Learning from mutations: a nanobody against a bacterial DUF1542 domain

The target is a DUF1542 domain-containing protein from bacteria, and the binder is a nanobody; residues in each are numbered sequentially along the chain shown.

Target sequence: IKNQHKSGDPIEARRGLHNKSIDEVAQATKDAITADTTLTEAEKETQRGNVDKEATKAKEELAKAKDADALDKAYGDGVTNIKNQHKSGDPIEARRGLHNKSIDEVAQATKDAITADTTLTEA

Starting nanobody, the first reference: QVQLVESGGGLVQAGGSLRLSCAASGSISSISSMGWYRQAPGKQRELVATIYFPGFIYYADSVKGRFTISRDNAKNTVYLQMNSLKPEDTAVYYCRHIDFSSSTTRDYWGQGTQVTVSS

Structure prediction before any mutation:
Amino acid sequence: IKNQHKSGDPIEARRGLHNKSIDEVAQATKDAITADTTLTEAEKETQRGNVDKEATKAKEELAKAKDADALDKAYGDGVTNIKNQHKSGDPIEARRGLHNKSIDEVAQATKDAITADTTLTEA
Amino acid sequence: QVQLVESGGGLVQAGGSLRLSCAASGSISSISSMGWYRQAPGKQRELVATIYFPGFIYYADSVKGRFTISRDNAKNTVYLQMNSLKPEDTAVYYCRHIDFSSSTTRDYWGQGTQVTVSS
Repeated sequence: IKNQHKSGDPIEARRGLHNKSIDEVAQATKDAITADTTLTEAEKETQRGNVDKEATKAKEELAKAKDADALDKAYGDGVTNIKNQHKSGDPIEARRGLHNKSIDEVAQATKDAITADTTLTEA
Repeated sequence: QVQLVESGGGLVQAGGSLRLSCAASGSISSISSMGWYRQAPGKQRELVATIYFPGFIYYADSVKGRFTISRDNAKNTVYLQMNSLKPEDTAVYYCRHIDFSSSTTRDYWGQGTQVTVSS
């Protein structure tokens, strides 16, 4: 039975597939956060850290699950929770956030954009 | 609501090839898996190959190197190319779609297609 459970029982294979998917979703979400120009570097670092925390939590719930239904619930919740850590894409919210942030942070972002644009146009 | 339509099964001699198709209709969640299971007489249904969100592929050890799963997103169809077939591959093959996008799992099965590999 134990050997049949490992070889013929989809539970451990299913847990493994869910775990791998959680890792890939976490990485894809962190990549999207990194590419998000509406976020400061501090906000990106915080959100990427929150993704890692949610991925760890999802894997812990997957480890506790004892049947396919519990595995699938832990997985679906984990994917949703991970993707929810990326919070941006609202130009109005991003502008309101920049207005409320320190002048130094806005000034540095503007300098970085100007430097990059000057570099690209230098022919 | 997802409907799965399978085709491509049949009788083939050992060493031969078959290509199974599974066309999915209806709304397909991106947070899902789509793949193939098989069941031989008197045996438990087993996972053969699947494409799993966000895009990786899994194969059972017994079919690695011989079977290839692929997807045509324009046709919303998943294929299983089965090469170097053995009598041990004889089974009913089922397409399965699992939707993970809500708190309630949705699980869809095709009707199955018979694959028979003669020696």

Structures and binding effects here are all computational predictions; no experimental measurement was used.

Is I31V + F56Q a neutral change as far as binding goes?

Result: No, it is predicted to be detrimental, by a clear but not extreme margin, so the reference stays as it is. In the reference, Ile31 in CDR1 packs against the target's Val79, while Phe56 in CDR2 lies against Leu17, Lys20, Ser21 and Glu24. The model cannot place the candidate reliably, so its new contacts are unknown. A likely reason is that polar Gln56 replaces a large aromatic ring on a partly greasy patch, though the Val31 mutation may contribute.

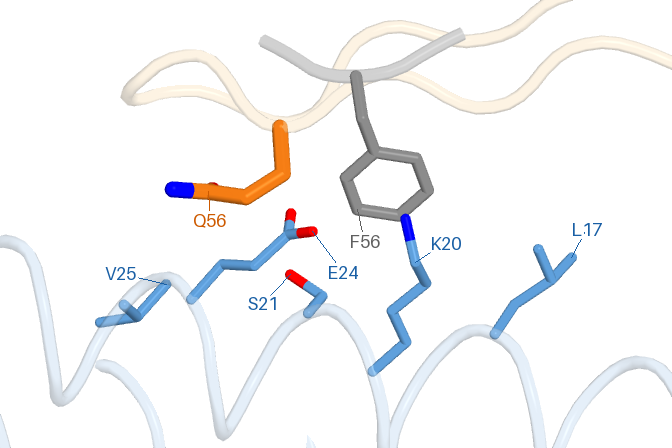
Close-up of F56Q, with the old side chain in gray, the new one in orange and target residues Leu17, Lys20, Ser21, Glu24 and Val25 in blue. Only one of the repeated predictions is pictured each time, with dashes for its possible hydrogen bonds; the text follows the consensus of the predictions, so the two can differ.

Compare the G55R + F100Y variant with the reference: which binds the target more tightly?

Result: The G55R + F100Y variant, with a large predicted gain; both mutations are carried forward into the new reference. Gly55, in CDR2, has no lasting contact with the target, but Arg55 forms a salt bridge with the target's Glu24. In CDR3, Tyr100 packs against His18, Asp72 and Tyr75, just as Phe100 did. The new pairing of opposite charges may account for much of the gain, but the two mutations were not separated, so Tyr100 could also matter.

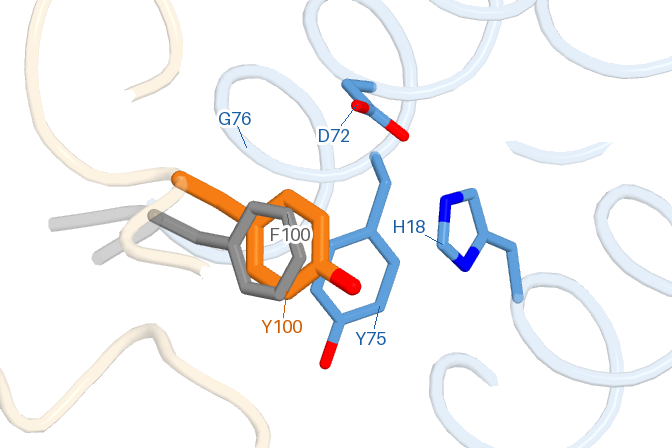
Close-up of F100Y, showing the old and new side chains beside target residues His18, Asp72, Tyr75 and Gly76.

If I31D + F56G were made, would binding to the target suffer?

Result: Yes, binding is predicted to suffer badly, and the reference is kept. Ile31 rests on the target's Val79, and Phe56 covers Leu17, Lys20, Ser21 and Glu24. No trustworthy position emerges for either replacement. Plausibly, Gly56 leaves that second patch uncovered because it has no side chain to offer, while Asp31 puts a charge where a nonpolar residue met a nonpolar partner. The shares of the two mutations remain unknown.

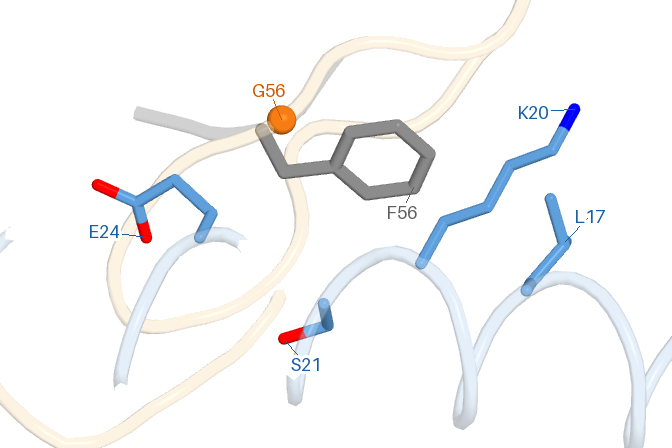
Close-up of F56G laid onto the earlier design's pose, with target residues Leu17, Lys20, Ser21 and Glu24.

Good or bad for binding: Y52I + F56L?

Result: Bad; the predicted loss is large, and the reference does not change. Tyr52, in CDR2, packs on the target's Leu17, His18, Ser21 and Tyr75 and also hydrogen-bonds to His18. Its neighbor Phe56 reaches Leu17, Lys20, Ser21 and Glu24. The candidate's own contacts cannot be read with confidence. Both replacements are greasy, so the likely problem is the loss of two aromatic rings, along with the polar group of Tyr52.

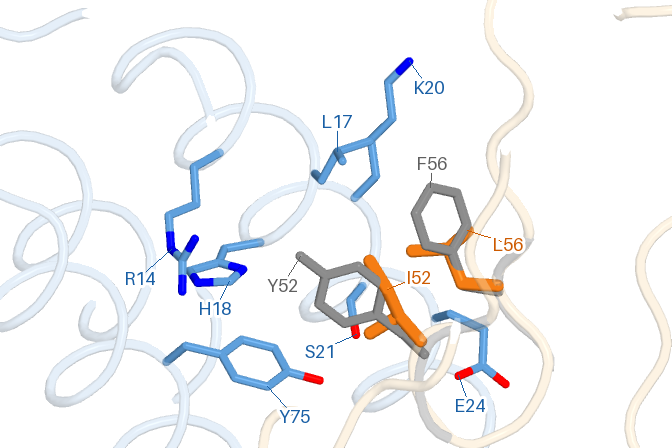
Close-up of Y52I + F56L laid onto the earlier design's pose, with target residues Arg14, Leu17, His18, Lys20, Ser21, Glu24 and Tyr75.

Explain what I31V + Y52D does to the binding of the nanobody.

Result: It is predicted to impair binding severely, so neither mutation is kept. Ile31 touches the target's Val79; Tyr52 lies across Leu17, His18, Ser21 and Tyr75, with a hydrogen bond to His18. The modelled position of the changed binder is too uncertain to show what replaces these contacts. Asp52 is small and charged, so it probably cannot make up for the broad packing of a tyrosine. Val31 is a milder change, but its effect is not isolated.

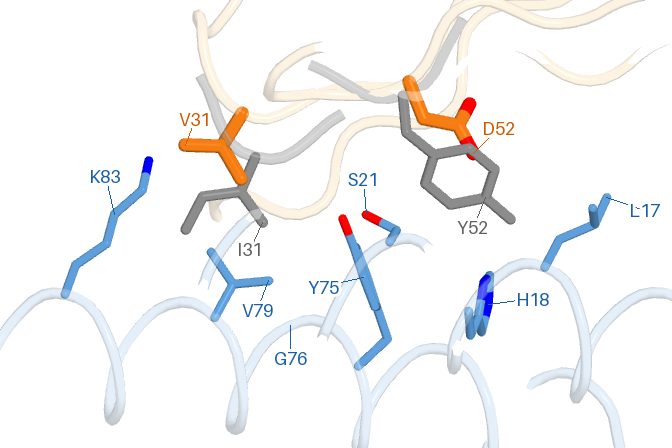
Close-up of I31V + Y52D laid onto the earlier design's pose, with target residues Leu17, His18, Ser21, Tyr75, Gly76, Val79 and Lys83.

Could you please describe how the I98E + Y100E variant fares against the target compared with the reference?

Result: It fares far worse by prediction, and the reference stands. Both residues sit in CDR3. Ile98 only grazes the target's Arg14 and Asp72, whereas Tyr100 packs on His18, Asp72 and Tyr75. The new side chains have no dependable modelled placement. One probable cause is that Glu100 gives up the aromatic ring and brings a negative charge toward Asp72, which is also negative.

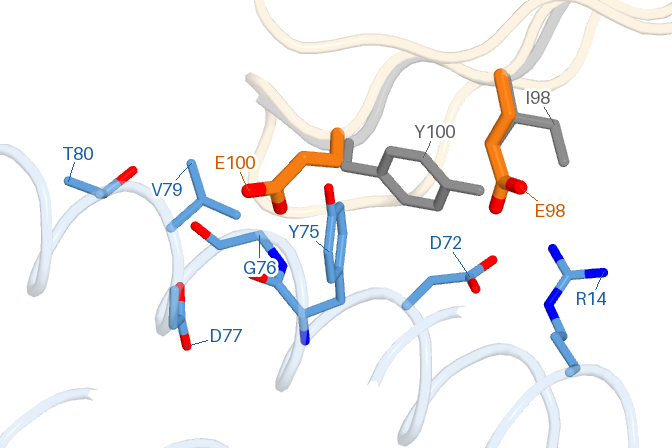
Close-up of I98E + Y100E laid onto the earlier design's pose, with target residues Arg14, Asp72, Tyr75, Gly76, Asp77, Val79 and Thr80.

Is I57K + S102G a neutral change as far as binding goes?

Result: No, it is predicted to be beneficial, with a clear gain, and both mutations join the reference. Residue 57 is in CDR2 and residue 102 in CDR3. Neither has a lasting contact with the target before or after the change. The contacts therefore do not explain the improvement, and nothing shows which mutation is responsible.

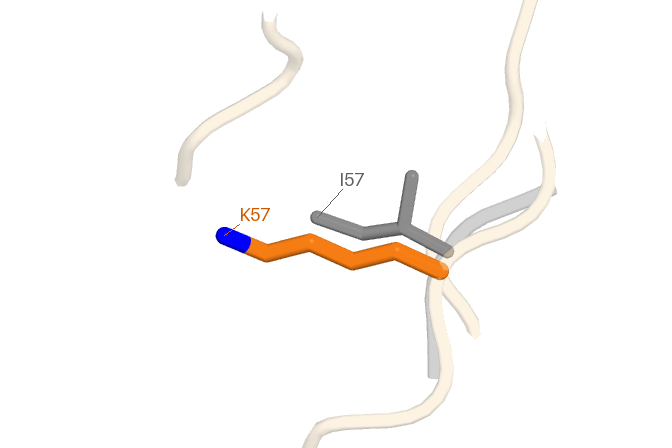
Close-up of I57K, where no target residue is near enough to be drawn.

Compare the Y52Q + F56I variant with the reference: which binds the target more tightly?

Result: The reference does, by a large predicted margin, and it is retained. Gln52 keeps the hydrogen bond to the target's His18 and the packing on Leu17 and Tyr75, but no longer packs on His18 or Ser21. Ile56 still meets Leu17, Lys20, Ser21 and Glu24. The binder also shifts: Phe53 and Pro54 gain contacts with Ser21, and Phe53 with Val25, while Ser30 loses its hydrogen bond to Lys83 and Thr105 its bond to Asp72. Those losses, together with the missing rings, may outweigh the gains.

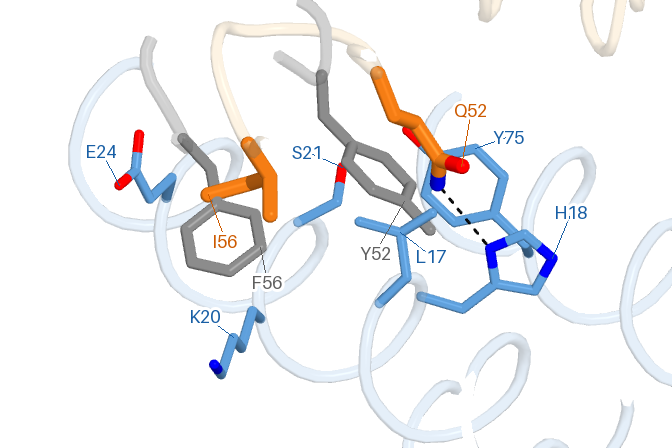
Close-up of Y52Q + F56I, with target residues Leu17, His18, Lys20, Ser21, Glu24 and Tyr75.

If P54F + Y100L were made, would binding to the target suffer?

Result: Yes, a severe loss is predicted, and the reference is unchanged. Pro54, in CDR2, makes only slight contact with the target's Val25 and Ala28. Tyr100 has a firmer place against His18, Asp72 and Tyr75. The candidate's arrangement is not predicted with confidence. Leu100 remains greasy but lacks an aromatic ring, which may be part of the problem; the bulkier Phe54 could add to it.

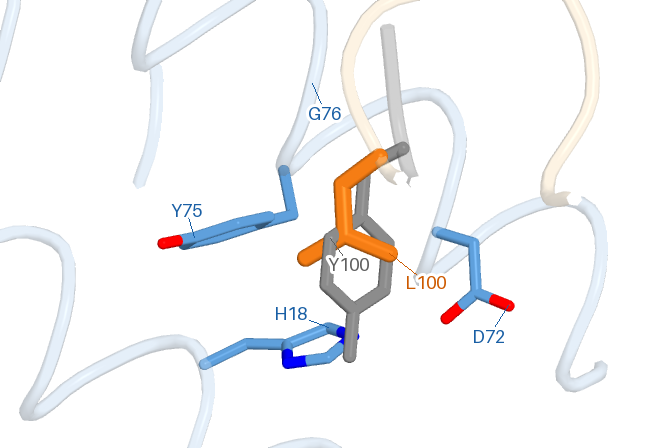
Close-up of Y100L laid onto the earlier design's pose, with target residues His18, Asp72, Tyr75 and Gly76.

Good or bad for binding: S30T + T105Y?

Result: Bad, with a large predicted loss, so the reference remains. Ser30, in CDR1, hydrogen-bonds to the target's Lys83 through both its backbone and its side chain; Thr30 merely brushes that lysine. In CDR3, Thr105 packs on and hydrogen-bonds to Asp72, but Tyr105 holds no lasting contact. The whole binder shifts as well. Losing polar links at two separate places probably weakens the fit, though either mutation could have started the shift.

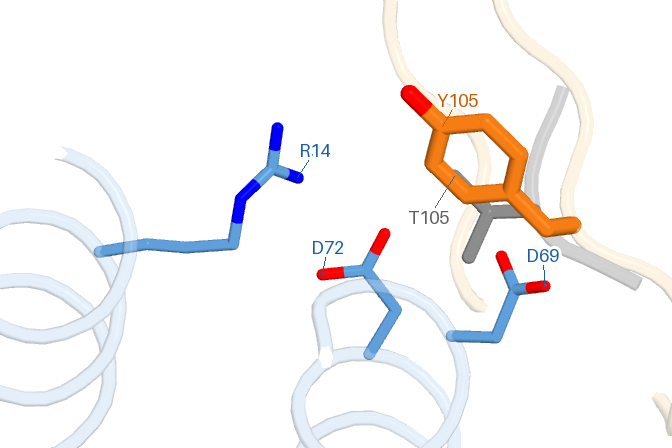
Close-up of T105Y, with target residues Arg14, Asp69 and Asp72.

Explain what R96G + Y100R does to the binding of the nanobody.

Result: It is predicted to impair binding greatly, and the reference is kept. Arg96, in CDR3, lies close to the target's Arg14, a pairing of like charges, so removing it might have been expected to help. Tyr100, however, packs on His18, Asp72 and Tyr75. The new contacts cannot be modelled reliably. Arg100 could in principle attract Asp72, yet that seems not to make up for the lost aromatic ring.

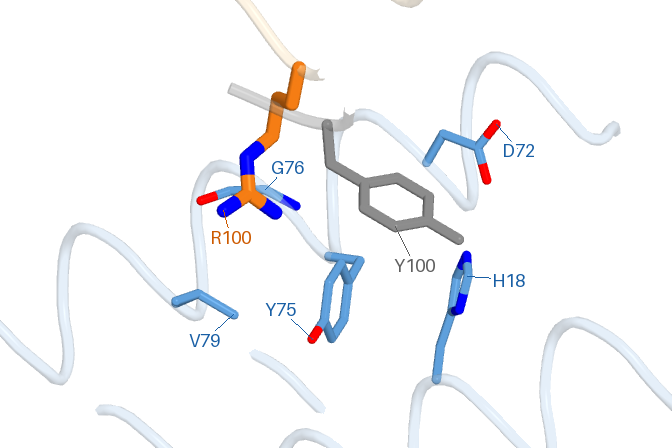
Close-up of Y100R laid onto the earlier design's pose, with target residues His18, Asp72, Tyr75, Gly76 and Val79.

Could you please describe how the Y52F + Y58L variant fares against the target compared with the reference?

Result: It fares far worse in the prediction, and neither mutation is adopted. Tyr52 packs on the target's Leu17, His18, Ser21 and Tyr75 and hydrogen-bonds to His18; Tyr58, also in CDR2, packs on Leu17. The variant's placement is uncertain. Phe52 keeps the ring but has no hydroxyl, so its side chain cannot make the hydrogen bond to His18, a likely cost. Leu58 loses its own ring, and the two effects are not separated.

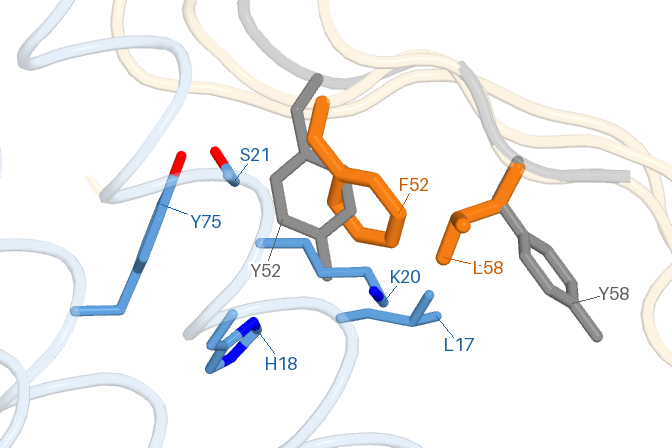
Close-up of Y52F + Y58L laid onto the earlier design's pose, with target residues Leu17, His18, Lys20, Ser21 and Tyr75.

Is Y58V + T105H a neutral change as far as binding goes?

Result: No, it is predicted to be strongly detrimental, and the reference holds. At first sight the contacts look good: Val58 still packs on the target's Leu17, and His105 keeps Asp72 while adding packing and a hydrogen bond with Asp69. Elsewhere, though, Ser30 loses its hydrogen bond to Lys83, and Phe56 no longer packs on Leu17. Those distant losses may explain part of the result, but the contacts alone do not settle it.

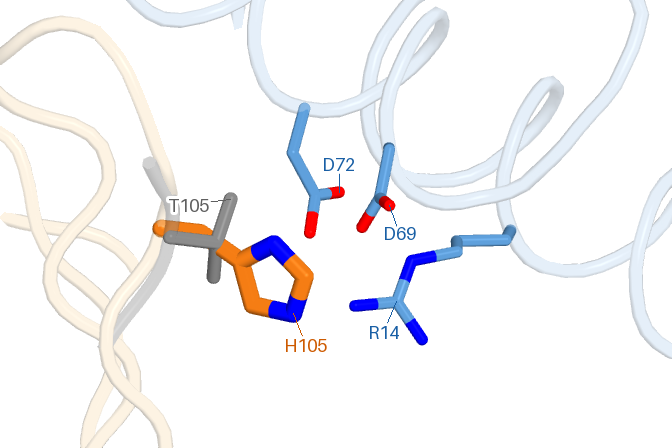
Close-up of T105H, with target residues Arg14, Asp69 and Asp72.

Compare the Y58K + T105R variant with the reference: which binds the target more tightly?

Result: The reference does, by a wide predicted margin, so it carries on unchanged. Tyr58 rests on the target's Leu17, and Thr105 packs on and hydrogen-bonds to Asp72. How the two new side chains would sit is unclear. Lys58 offers a charge in place of an aromatic ring beside a greasy leucine, which is a plausible weakness. Arg105 might be attracted to Asp72, but any such benefit is not enough to rescue the pair.

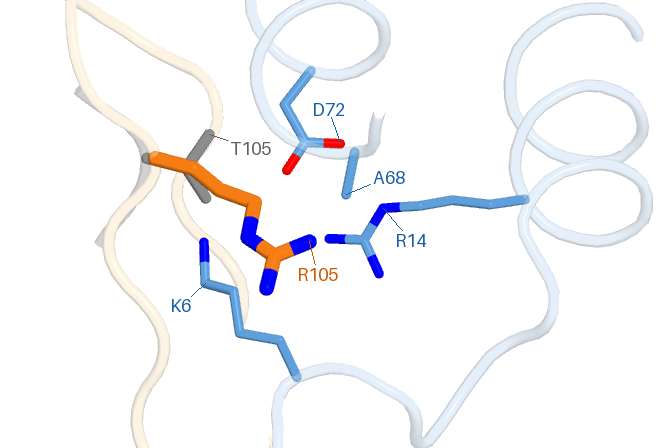
Close-up of T105R laid onto the earlier design's pose, with target residues Lys6, Arg14, Ala68 and Asp72.

If I31A + Y52I were made, would binding to the target suffer?

Result: Yes, it is predicted to suffer heavily, and the reference stays in place. Ile31 packs on the target's Val79, and Tyr52 combines packing on Leu17, His18, Ser21 and Tyr75 with a hydrogen bond to His18. No confident arrangement is available for the replacements. Ile52 lacks both the ring and the hydroxyl, and Ala31 has less surface to offer Val79, so both mutations may contribute.

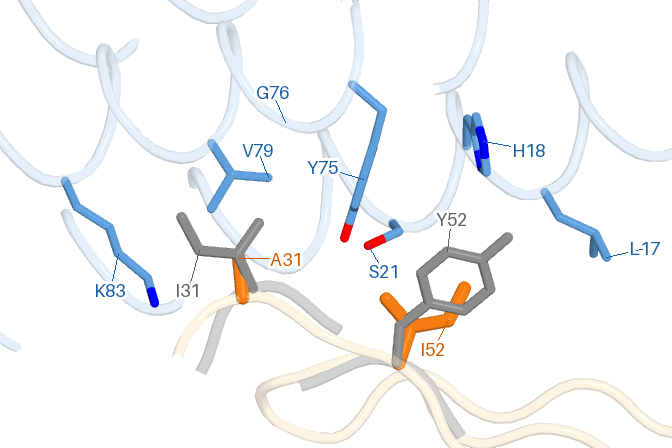
Close-up of I31A + Y52I laid onto the earlier design's pose, with target residues Leu17, His18, Ser21, Tyr75, Gly76, Val79 and Lys83.

The best design overall is therefore the reference carrying G55R + F100Y + I57K + S102G. It is predicted to bind far better than the starting nanobody, and its modelled interface is confident. In it, Arg55 forms salt bridges with the target's Glu24 and Asp31 and packs on Ala28.

Best design: QVQLVESGGGLVQAGGSLRLSCAASGSISSISSMGWYRQAPGKQRELVATIYFPRFKYYADSVKGRFTISRDNAKNTVYLQMNSLKPEDTAVYYCRHIDYSGSTTRDYWGQGTQVTVSS

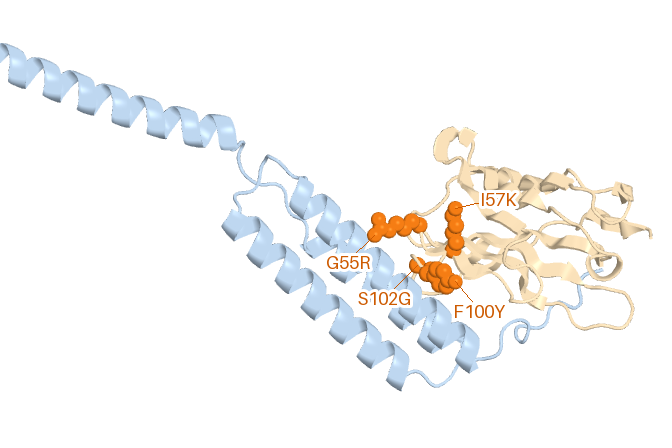
The whole final complex, with the target in pale blue, the binder in pale orange and the side chains that differ from the start as orange spheres.

What does this target want from a binder? The predictions favor aromatic side chains in the middle of the helical surface. Tyr52 appears to need both its ring and its hydroxyl, since Ile, Asp, Gln and Phe all appear only in losing candidates. Phe56 is best left as a large aromatic: Gln, Gly, Leu and Ile all come with losses. Tyr100 suits the patch formed by His18, Asp72 and Tyr75, where Glu, Leu and Arg fare badly in combination. Tyr58 is also worth keeping over Leu, Val or Lys, though it was never tested alone.

At the edges, the predictions favor small polar residues: Ser30 facing Lys83 and Thr105 facing Asp72. Ile31 is a sensible nonpolar match for Val79, but Val, Ala and Asp were each tried only alongside another mutation. A positive side chain at position 55 suits the acidic Glu24 and Asp31. Lys57 and Gly102 are worth keeping as a pair, although their contacts give no reason.

What should be avoided is trading the central rings for small, charged or merely greasy side chains, or judging a mutation only by the contacts it gains nearby. Pro54, Arg96 and Ile98 remain open questions, because each was changed only together with Tyr100.